# Fitting an antibody Fv to a flagellar biosynthesis protein

A protein surface rich in charged and amide side chains poses a chemical problem: a binder must replace the hydrogen bonds these groups make with water while also fitting the nonpolar patches between them. The helices and loops of a TIGR02530 family flagellar biosynthesis protein from Pseudalkalibacillus presented such a site.

Target sequence: MQRIYQSPITSSIQPNSKVVASNKRDTSTFKDYLHGQVKELKVSKHAGTRLAERNINIDQPTWDRISIKLSEANDKGIKDSLVLVGEAALVVNTDNNTVITAMNRKEASDHIFSNINGAIVLN

Starting Fv: VH: QVQLVQSGAEVKKPGSSVKVSCKASGYTSNVLNIHWVRQAPGQGLEWIGYISTIDGDTEYNQNFKDKATITADESTNTAYMELSSLRSEDTAFYFCARFDNGGAYWGQGTTVTVSS VL: DIQLTQSPSSLSASVGDRVTMSCKSSQSVYSSYNNKNLLAWYQQKPGKAPKLLIYWADKLQSGVPSRFSGSGSGTDFTLTISSLQPEDIATYYCHQTKRLTTFGGGTKLEIK

Here is the predicted structure of the unmutated complex.
């Protein structure tokens, strides 16, 4: 399932509609600023162990994107979310900002997820 | 076992462009970014940018934003970097790399020489 | 972005010496996703790709001799070679992946 991304795309800087390109904040500079202020997810010991056992490696930029999307989901009232990212599936609590468990996508296809009220898909 | 294999050396004239490839093999299903790194003769390592293999998102070092274009073809597990409007100072080794949490994998490097 | 400053820029030492070199970051490189400092050390010889020595600031990469060690946290990091060998002639780089990525300027190590 692919969730339609509804982020307002615009940054908090964009209310300043007269920002001129000569001293411009480009998209990559703004992403760097947002990443510097990202509330990073915590990975529970259980989830960390499962990621390691499955040789699932998620690099820092991808973790940051997950964290940003979960912050947006929390603002919309989503509590427990299923996150599909590449060949991994994560269950995350948005209030505690914590990855509760992890599995590979094959395991997820045979799994019944209860108490999930949102999903985020990063192909 | 992860391997990154780059295309061969290039000799180019000023003003032309070049496209270097980086084919990944030995991966299972991982979410990784492909990075490009430059090393001019006798100089240090300089990050150019990366592309996400999951959604094609890119980020660039500001110094290369108007010089480099990074793309990928997921069906062939290949990333590309195109350098435009080549000048003699673009002569360098160019590496592709993956930087995992707890690991790093480098291509063998591609020499690009820009001369008349 | 996070800048890395390596010192010294070059270093000369004798076989058997203990060698240290420094990497300082402009911001913390700590990641809560895995509770590690995302700081690596590489050895590079001319014409070769960099070789990973240390990851997560203090973890020795498999196959790297135990004379290499890393230490530090937050913004201050050190690479140590406990007993310098002739094959350790190289340039050493630190590398962070906390925010995008950056490399230090390198420390060129030579044998007296």
């Amino acid at each position: 399932m692919q969730r339609i991304y509804q982020s307002p795309i615009t940054s908090s800087i964009q209310p300043n509609s007269k920002v001129v390109a000569s001293n411009k904040r480009d998209t990559s500079t703004f992403k760097d600023y947002l990443h510097g202020q990202v509330k990073e997810l915590k990975v529970s010991k259980h989830a960390g162990t499962r990621l390691a056992e499955r040789n699932i490696n998620i690099d820092q930029p991808t973790w940051d994107r997950i964290s940003i999307k979960l912050s947006e989901a929390n603002d919309k009232g989503i509590k427990d979310s299923l996150v599909l990212v590449g060949e991994a599936a994560l269950v995350v609590n948005t209030d505690n900002n914590t990855v509760i468990t992890a599995m590979n996508r094959k395991e997820a296809s045979d799994h019944i997820f209860s108490n999930i009220n949102g999903a985020i898909v990063l192909n | 076992q992860v391997q990154l294999v780059q295309s061969g050396a290039e000799v180019k004239k000023p003003g032309s462009s070049v496209k270097v490839s980086c084919k990944a093999s030995g991966y299972t299903s991982n979410v990784l970014n492909i990075h490009w790194v430059r090393q001019a003769p006798g100089q240090g390592l300089e990050w150019i940018g990366y592309i996400s293999t999951i959604d094609g998102d890119t980020e660039y070092n500001q110094n290369f934003k108007d010089k480099a274009t990074i793309t990928a073809d997921e069906s062939t597990n290949t990333a590309y970097m195109e350098l435009s409007s080549l000048r003699s100072e673009d002569t360098a080794f160019y590496f592709c790399a993956r930087f995992d949490n707890g690991g790093a994998y480098w291509g063998q490097g591609t020499t690009v020489t820009v001369s008349s | 972005d996070i800048q890395l400053t390596q010192s010294p820029s070059s270093l000369s030492a004798s076989v058997g010496d203990r060698v240290t070199m420094s990497c300082k970051s402009s911001q913390s490189v700590y990641s809560s996703y895995n509770n590690k400092n995302l700081l690596a050390w590489y050895q590079q010889k001319p014409g070769k790709a960099p070789k990973l020595l240390i990851y997560w600031a203090d973890k020795l990469q498999s196959g790297v001799p135990s004379r290499f060690s890393g230490s530090g946290s937050g913004t201050d990091f050190t690479l140590t070679i406990s007993s310098l060998q002739p094959e350790d002639i190289a340039t050493y780089y630190c590398h962070q992946t906390k925010r995008l990525t950056t490399f230090g300027g390198g420390t060129k190590l030579e044998i007296k």

All structures and outcomes here were computed, and none was checked by experiment. Residues are numbered sequentially along each chain; antibody residues carry VH or VL, and unprefixed residues belong to the target. Each step was compared with the baseline, the best design up to that point.

## 1. VH N30K and VH L32N

VH N30K with VH L32N ranked better and became the baseline. The original CDR-H1 residues had only grazed the target loop from N55 to D59, and neither replacement made a steady contact. The pose shifted, however, and the VH N101 backbone gained a hydrogen bond to N57, suggesting an indirect benefit.

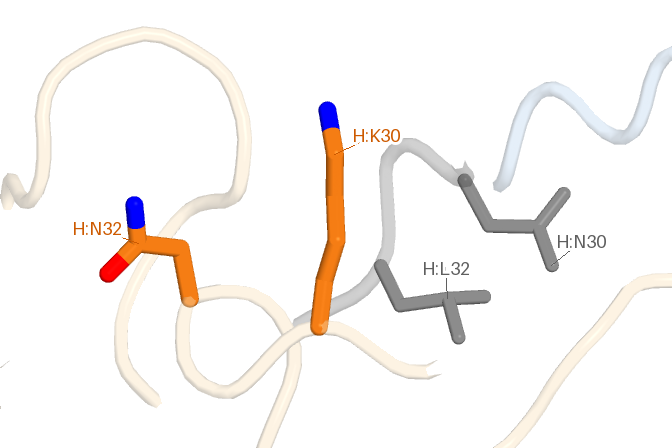
VH N30K and VH L32N, with the old binder laid onto the new pose, old side chains gray and new ones orange; target residues, blue in close-ups, are too distant to appear. The close-ups each come from a single predicted structure, whose polar contacts are dashed; some don't hold up in repeat predictions, and the text doesn't count them.

## 2. VH F99Y and VL Y30L

The combination of VH F99Y and VL Y30L scored far below the baseline. Their marginal contacts with D59 and E40, respectively, disappeared. As the pose moved, VH D100 and VH N101 lost contacts with N57 and I58, so the original aromatics may have helped position the binding loops.

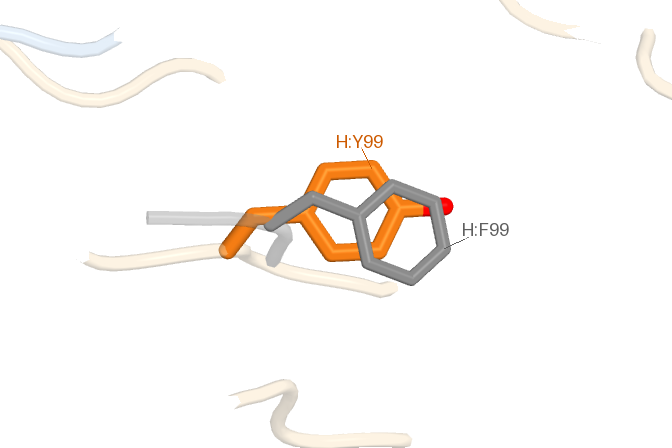
VH F99Y, with no target residue near enough to draw.

## 3. VL T97D and VL K98Y

VL T97D and VL K98Y were strongly disfavored by the calculation, which could not place the Fv reliably. VL T97 had brushed Q60, and VL K98 had formed a salt bridge with E40. Removing a positive charge while adding a negative one probably suited this acidic region poorly.

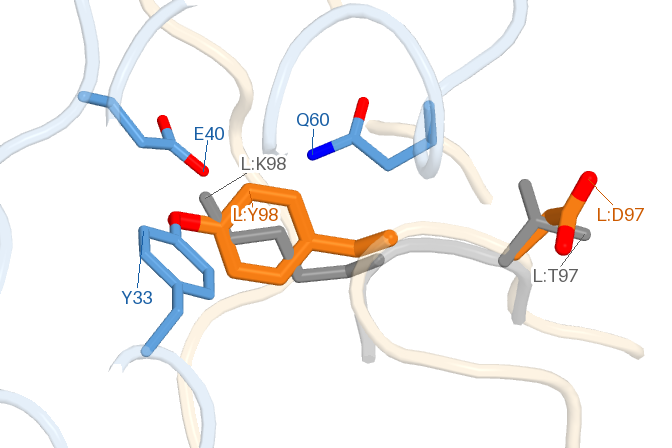
VL T97D and VL K98Y laid onto the earlier pose, with target Y33, E40 and Q60.

## 4. VH Y50E and VH D57Y

A large predicted loss followed VH Y50E and VH D57Y, and no dependable pose emerged. VH Y50 had rested against P61, while VH D57 lay at the fringe of R65. Glutamate would be a poor substitute for an aromatic face against proline, although either mutation could have been responsible.

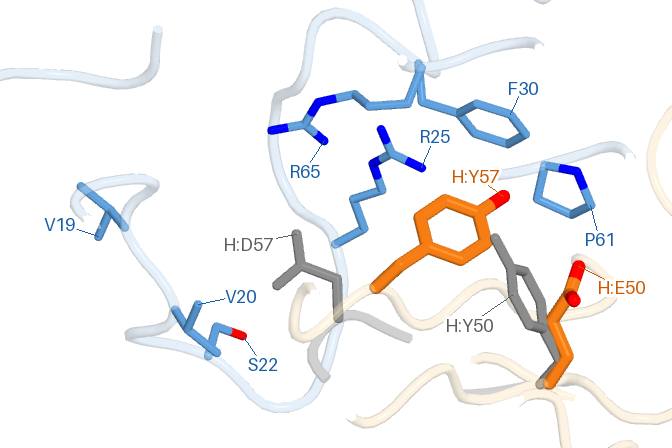
VH Y50E and VH D57Y laid onto the earlier pose, with target residues including F30, P61 and R65.

## 5. VH N33A and VL R99K

With VH N33A and VL R99K, the design scored above the baseline and replaced it. VH N33 had only skimmed D59, whereas alanine hydrogen-bonded to it through the backbone, perhaps because a smaller side chain allowed a closer approach. VL position 99 lost its contact with target Y33. Elsewhere, VH V31 settled against T62, and VL S32 and VL N35 gained hydrogen bonds to the V43 backbone.

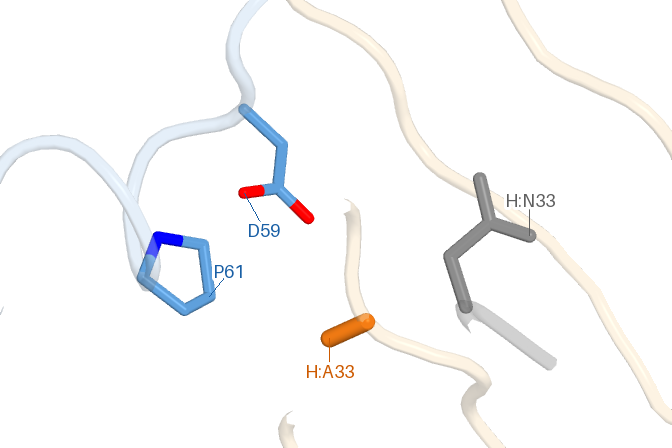
VH N33A with target D59 and P61.

## 6. VH N32M and VL L38S

VH N32M plus VL L38S ranked far worse, leaving the binding mode uncertain. In the current baseline, VH N32 hydrogen-bonded to the backbone of N57 and D59 and lay against I58 and D59. Methionine could not reproduce the amide's bonding, and serine offered less surface than VL L38 had presented to Q60.

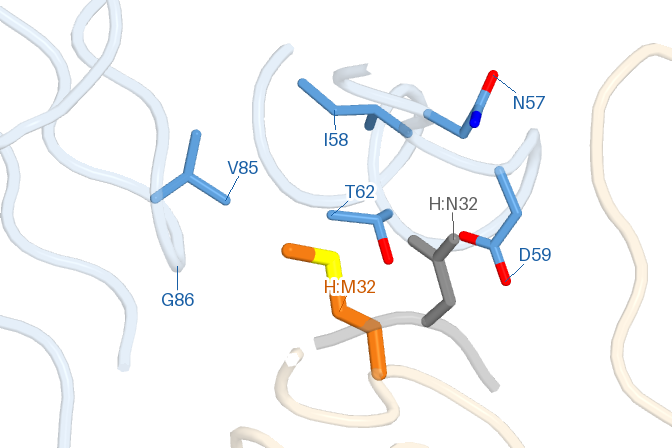
VH N32M laid onto the earlier pose, with target residues including N57, I58 and D59.

## 7. VH Y50F and VH D55S

The calculation heavily disfavored VH Y50F with VH D55S and gave no trustworthy complex. Phenylalanine kept the ring that had met P61 but lacked the hydroxyl. Serine removed the charge behind the salt bridge from VH D55 to R65, plausibly the greater cost.

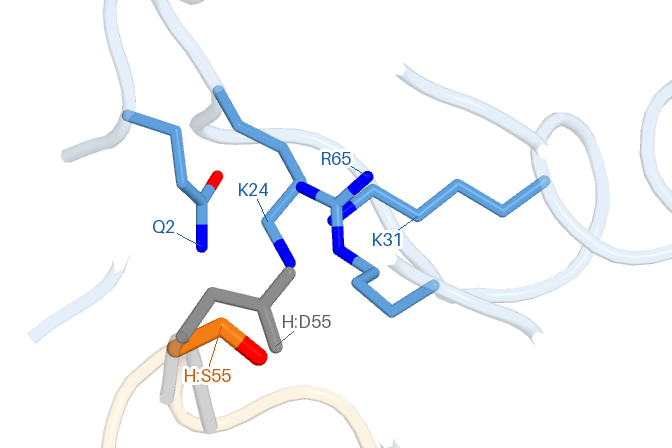
VH D55S laid onto the earlier pose, with target Q2, K24, K31 and R65.

## 8. VH D55S and VH N101Q

Pairing VH D55S with VH N101Q also scored far below the baseline, without a settled pose. The R65 salt bridge was again removed, and a longer amide replaced one that lightly touched N57 through Q60 and W63. The repeated loss cast suspicion on VH D55S without isolating it.

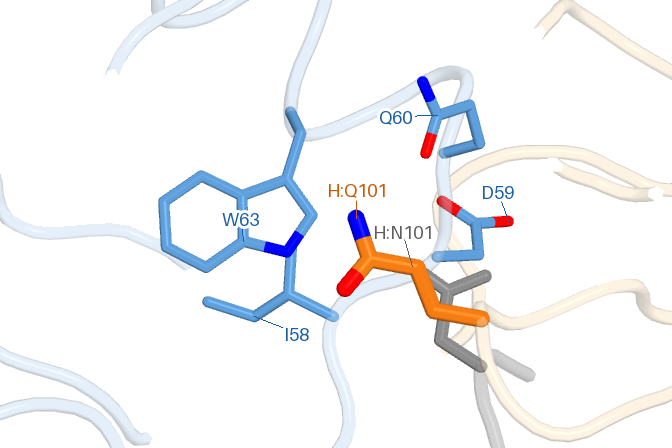
VH N101Q laid onto the earlier pose, with target I58, D59, Q60 and W63.

## 9. VH K30N and VL T101A

VH K30N, a reversion, and VL T101A produced a large predicted gain and were carried forward. Unlike the lysine, the restored asparagine just reached N123; VL position 101 made no steady contact in either form. VH S52 and VH D55 gained packing against R65, while CDR-L1 lost contacts with K42 and V43. These changes did not readily explain so large a gain.

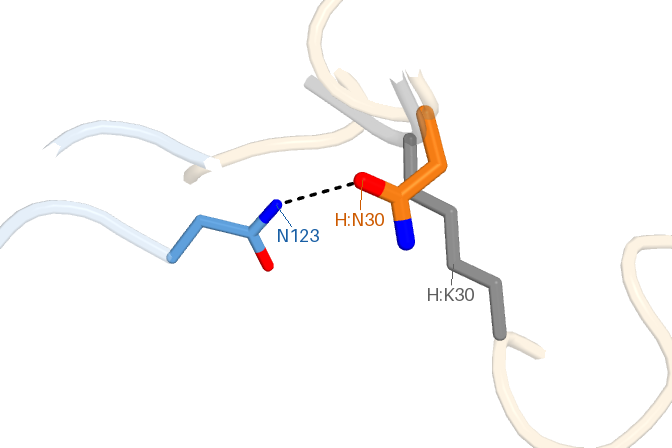
VH K30N with target N123.

## 10. VH G103P and VL K98Y

VH G103P together with VL K98Y ranked worse. Proline added a contact with N57, and tyrosine traded the E40 salt bridge for packing against Q60. In the shifted pose, VH S52 left R65 and VL S32 lost its backbone hydrogen bond to E40. The new packing apparently did not repay these losses.

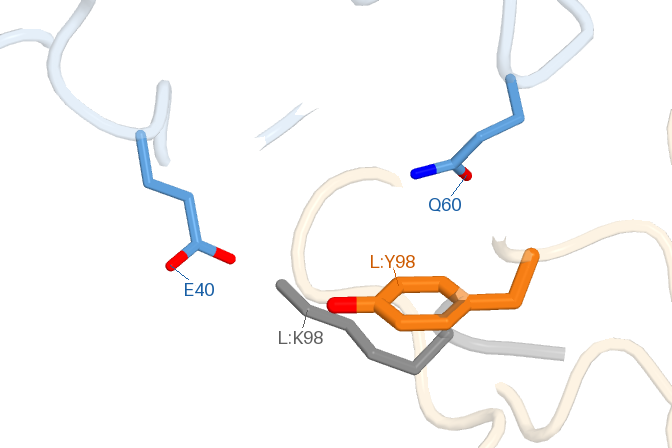
VL K98Y with target E40 and Q60.

## 11. VH D55F and VL Y33M

Introducing VH D55F and VL Y33M brought a large predicted loss. Phenylalanine touched R65 and L122 but could form no salt bridge. VL Y33 had nestled among E40, L41, Q60, W63 and D64, hydrogen-bonding to the W63 and D64 backbone and to the D64 and S67 side chains. Methionine retained only L41 and W63 packing, and the pose moved, suggesting that hydrophobic contact alone was insufficient.

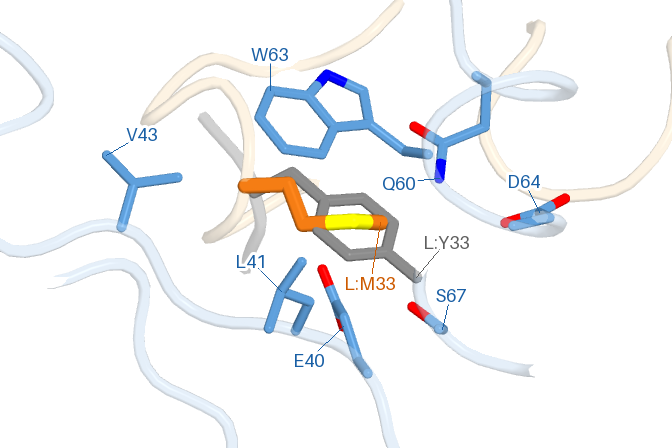
VL Y33M with target residues including L41, W63, D64 and S67.

## 12. VH N32W and VH T53N

The variant carrying VH N32W and VH T53N scored far below the baseline. Tryptophan lost the hydrogen bonds to the N57 and D59 backbone and merely grazed D59, probably fitting the loop poorly. VH position 53 stayed marginal to N123. The backbone hydrogen bond from VH V31 to T62 also disappeared.

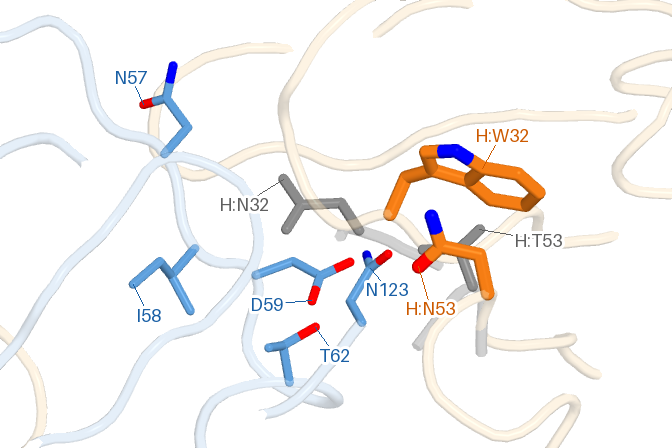
VH N32W and VH T53N with target N57, I58, D59, T62 and N123.

## 13. VH A33V and VL K98E

VH A33V and VL K98E ranked far worse, and the Fv could not be placed with confidence. Branched valine may have crowded the backbone's approach to D59. Glutamate put a like charge where lysine had paired with E40, making repulsion another possible cause.

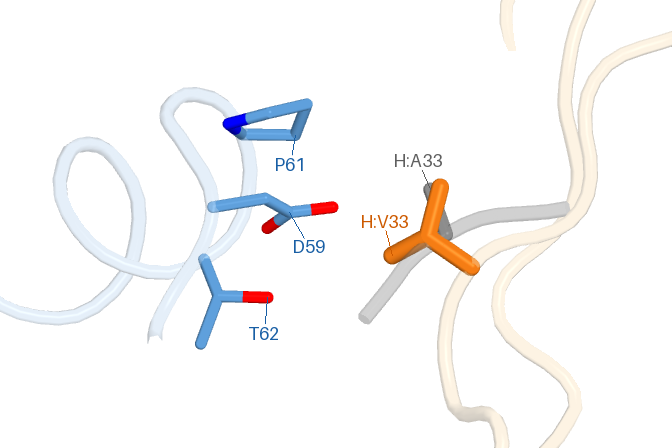
VH A33V laid onto the earlier pose, with target D59, P61 and T62.

## 14. VL S31K and VL L38Y

VL S31K with VL L38Y was strongly disfavored and yielded no reliable arrangement. Both original residues had engaged Q60, the serine by a hydrogen bond and the leucine by packing. Two larger side chains may have overfilled the space around it.

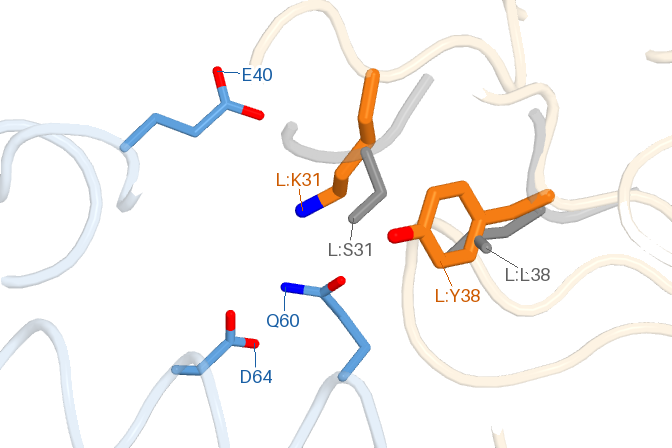
VL S31K and VL L38Y with target E40, Q60 and D64.

## 15. VH N32S and VL Y33L

For VH N32S and VL Y33L, the predicted loss was large. Serine kept only a faint contact with D59, perhaps being too short to bridge the loop backbone. Leucine lay against L41, K42, V43 and W63 but made none of tyrosine's hydrogen bonds. The pose shifted, and CDR-H2 lost packing against R65.

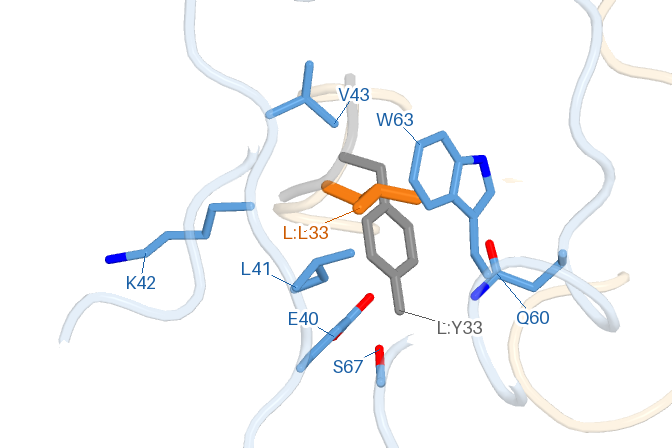
VL Y33L with target residues including L41, K42, V43 and W63.

## 16. VH N32H and VL Y33W

VH N32H alongside VL Y33W ranked far worse. Histidine touched N57 without asparagine's hydrogen bonds. Tryptophan met V43 and W63 and bonded to Q60, but no longer to D64 or S67. The altered pose added contacts, including a salt bridge from VH E59 to R25, which apparently could not offset these losses and reduced packing around R65.

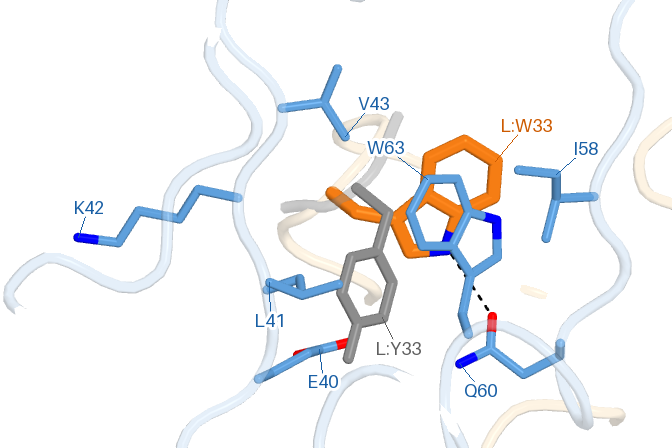
VL Y33W with target residues including V43, Q60 and W63.

## 17. VH N32T and VH D100P

VH N32T and VH D100P scored far below the baseline, with the pose unresolved. Threonine lacked the amide that had bonded to the N57 and D59 backbone. Proline replaced an aspartate lying against N57 and may also have distorted CDR-H3.

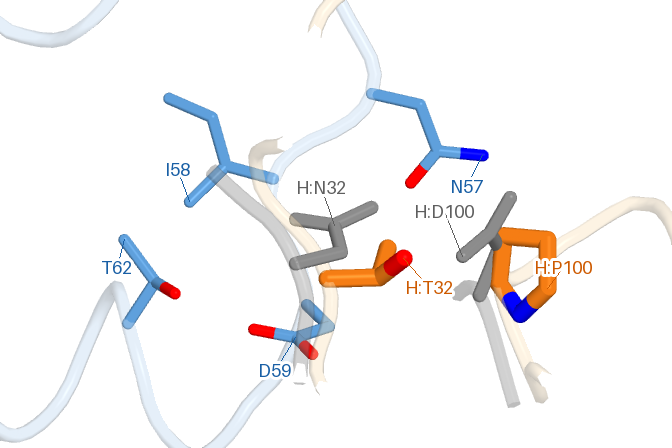
VH N32T and VH D100P laid onto the earlier pose, with target N57, I58, D59 and T62.

## The resulting design

The best design came from step 9. It carried VH L32N, VH N33A, VL R99K and VL T101A, ranked far better than the start, and had a confidently predicted interface.

Final Fv: VH: QVQLVQSGAEVKKPGSSVKVSCKASGYTSNVNAIHWVRQAPGQGLEWIGYISTIDGDTEYNQNFKDKATITADESTNTAYMELSSLRSEDTAFYFCARFDNGGAYWGQGTTVTVSS VL: DIQLTQSPSSLSASVGDRVTMSCKSSQSVYSSYNNKNLLAWYQQKPGKAPKLLIYWADKLQSGVPSRFSGSGSGTDFTLTISSLQPEDIATYYCHQTKKLATFGGGTKLEIK

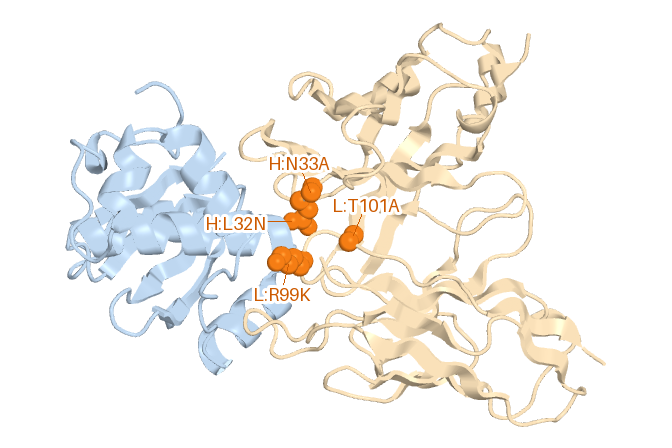
The final complex, with the target pale blue, the binder pale orange and side chains differing from the start as orange spheres.

## What the predictions favored

Because mutations came in pairs, individual preferences remained inferences. At the target loop from N57 to D59, the predictions favored an amide at VH 32 to bond to the backbone and a small alanine at VH 33, supported by VH D100 and VH N101. Along the adjoining helix, they favored tyrosine at VH 50 against P61, and aspartate at VH 55 opposite R65; the unvaried VH V31 and VH I54 supplied nonpolar contact with T62.

On the VL side, the calculations favored tyrosine at VL 33, combining packing against L41 and W63 with hydrogen bonds to D64 and S67. They also favored serine at VL 31 and leucine at VL 38 around Q60, and lysine at VL 98 opposite E40. The predictions argued against removing either charge pair, adding acidic residues near E40, adding bulk around Q60, or trading these specific hydrogen bonds for hydrophobic contact.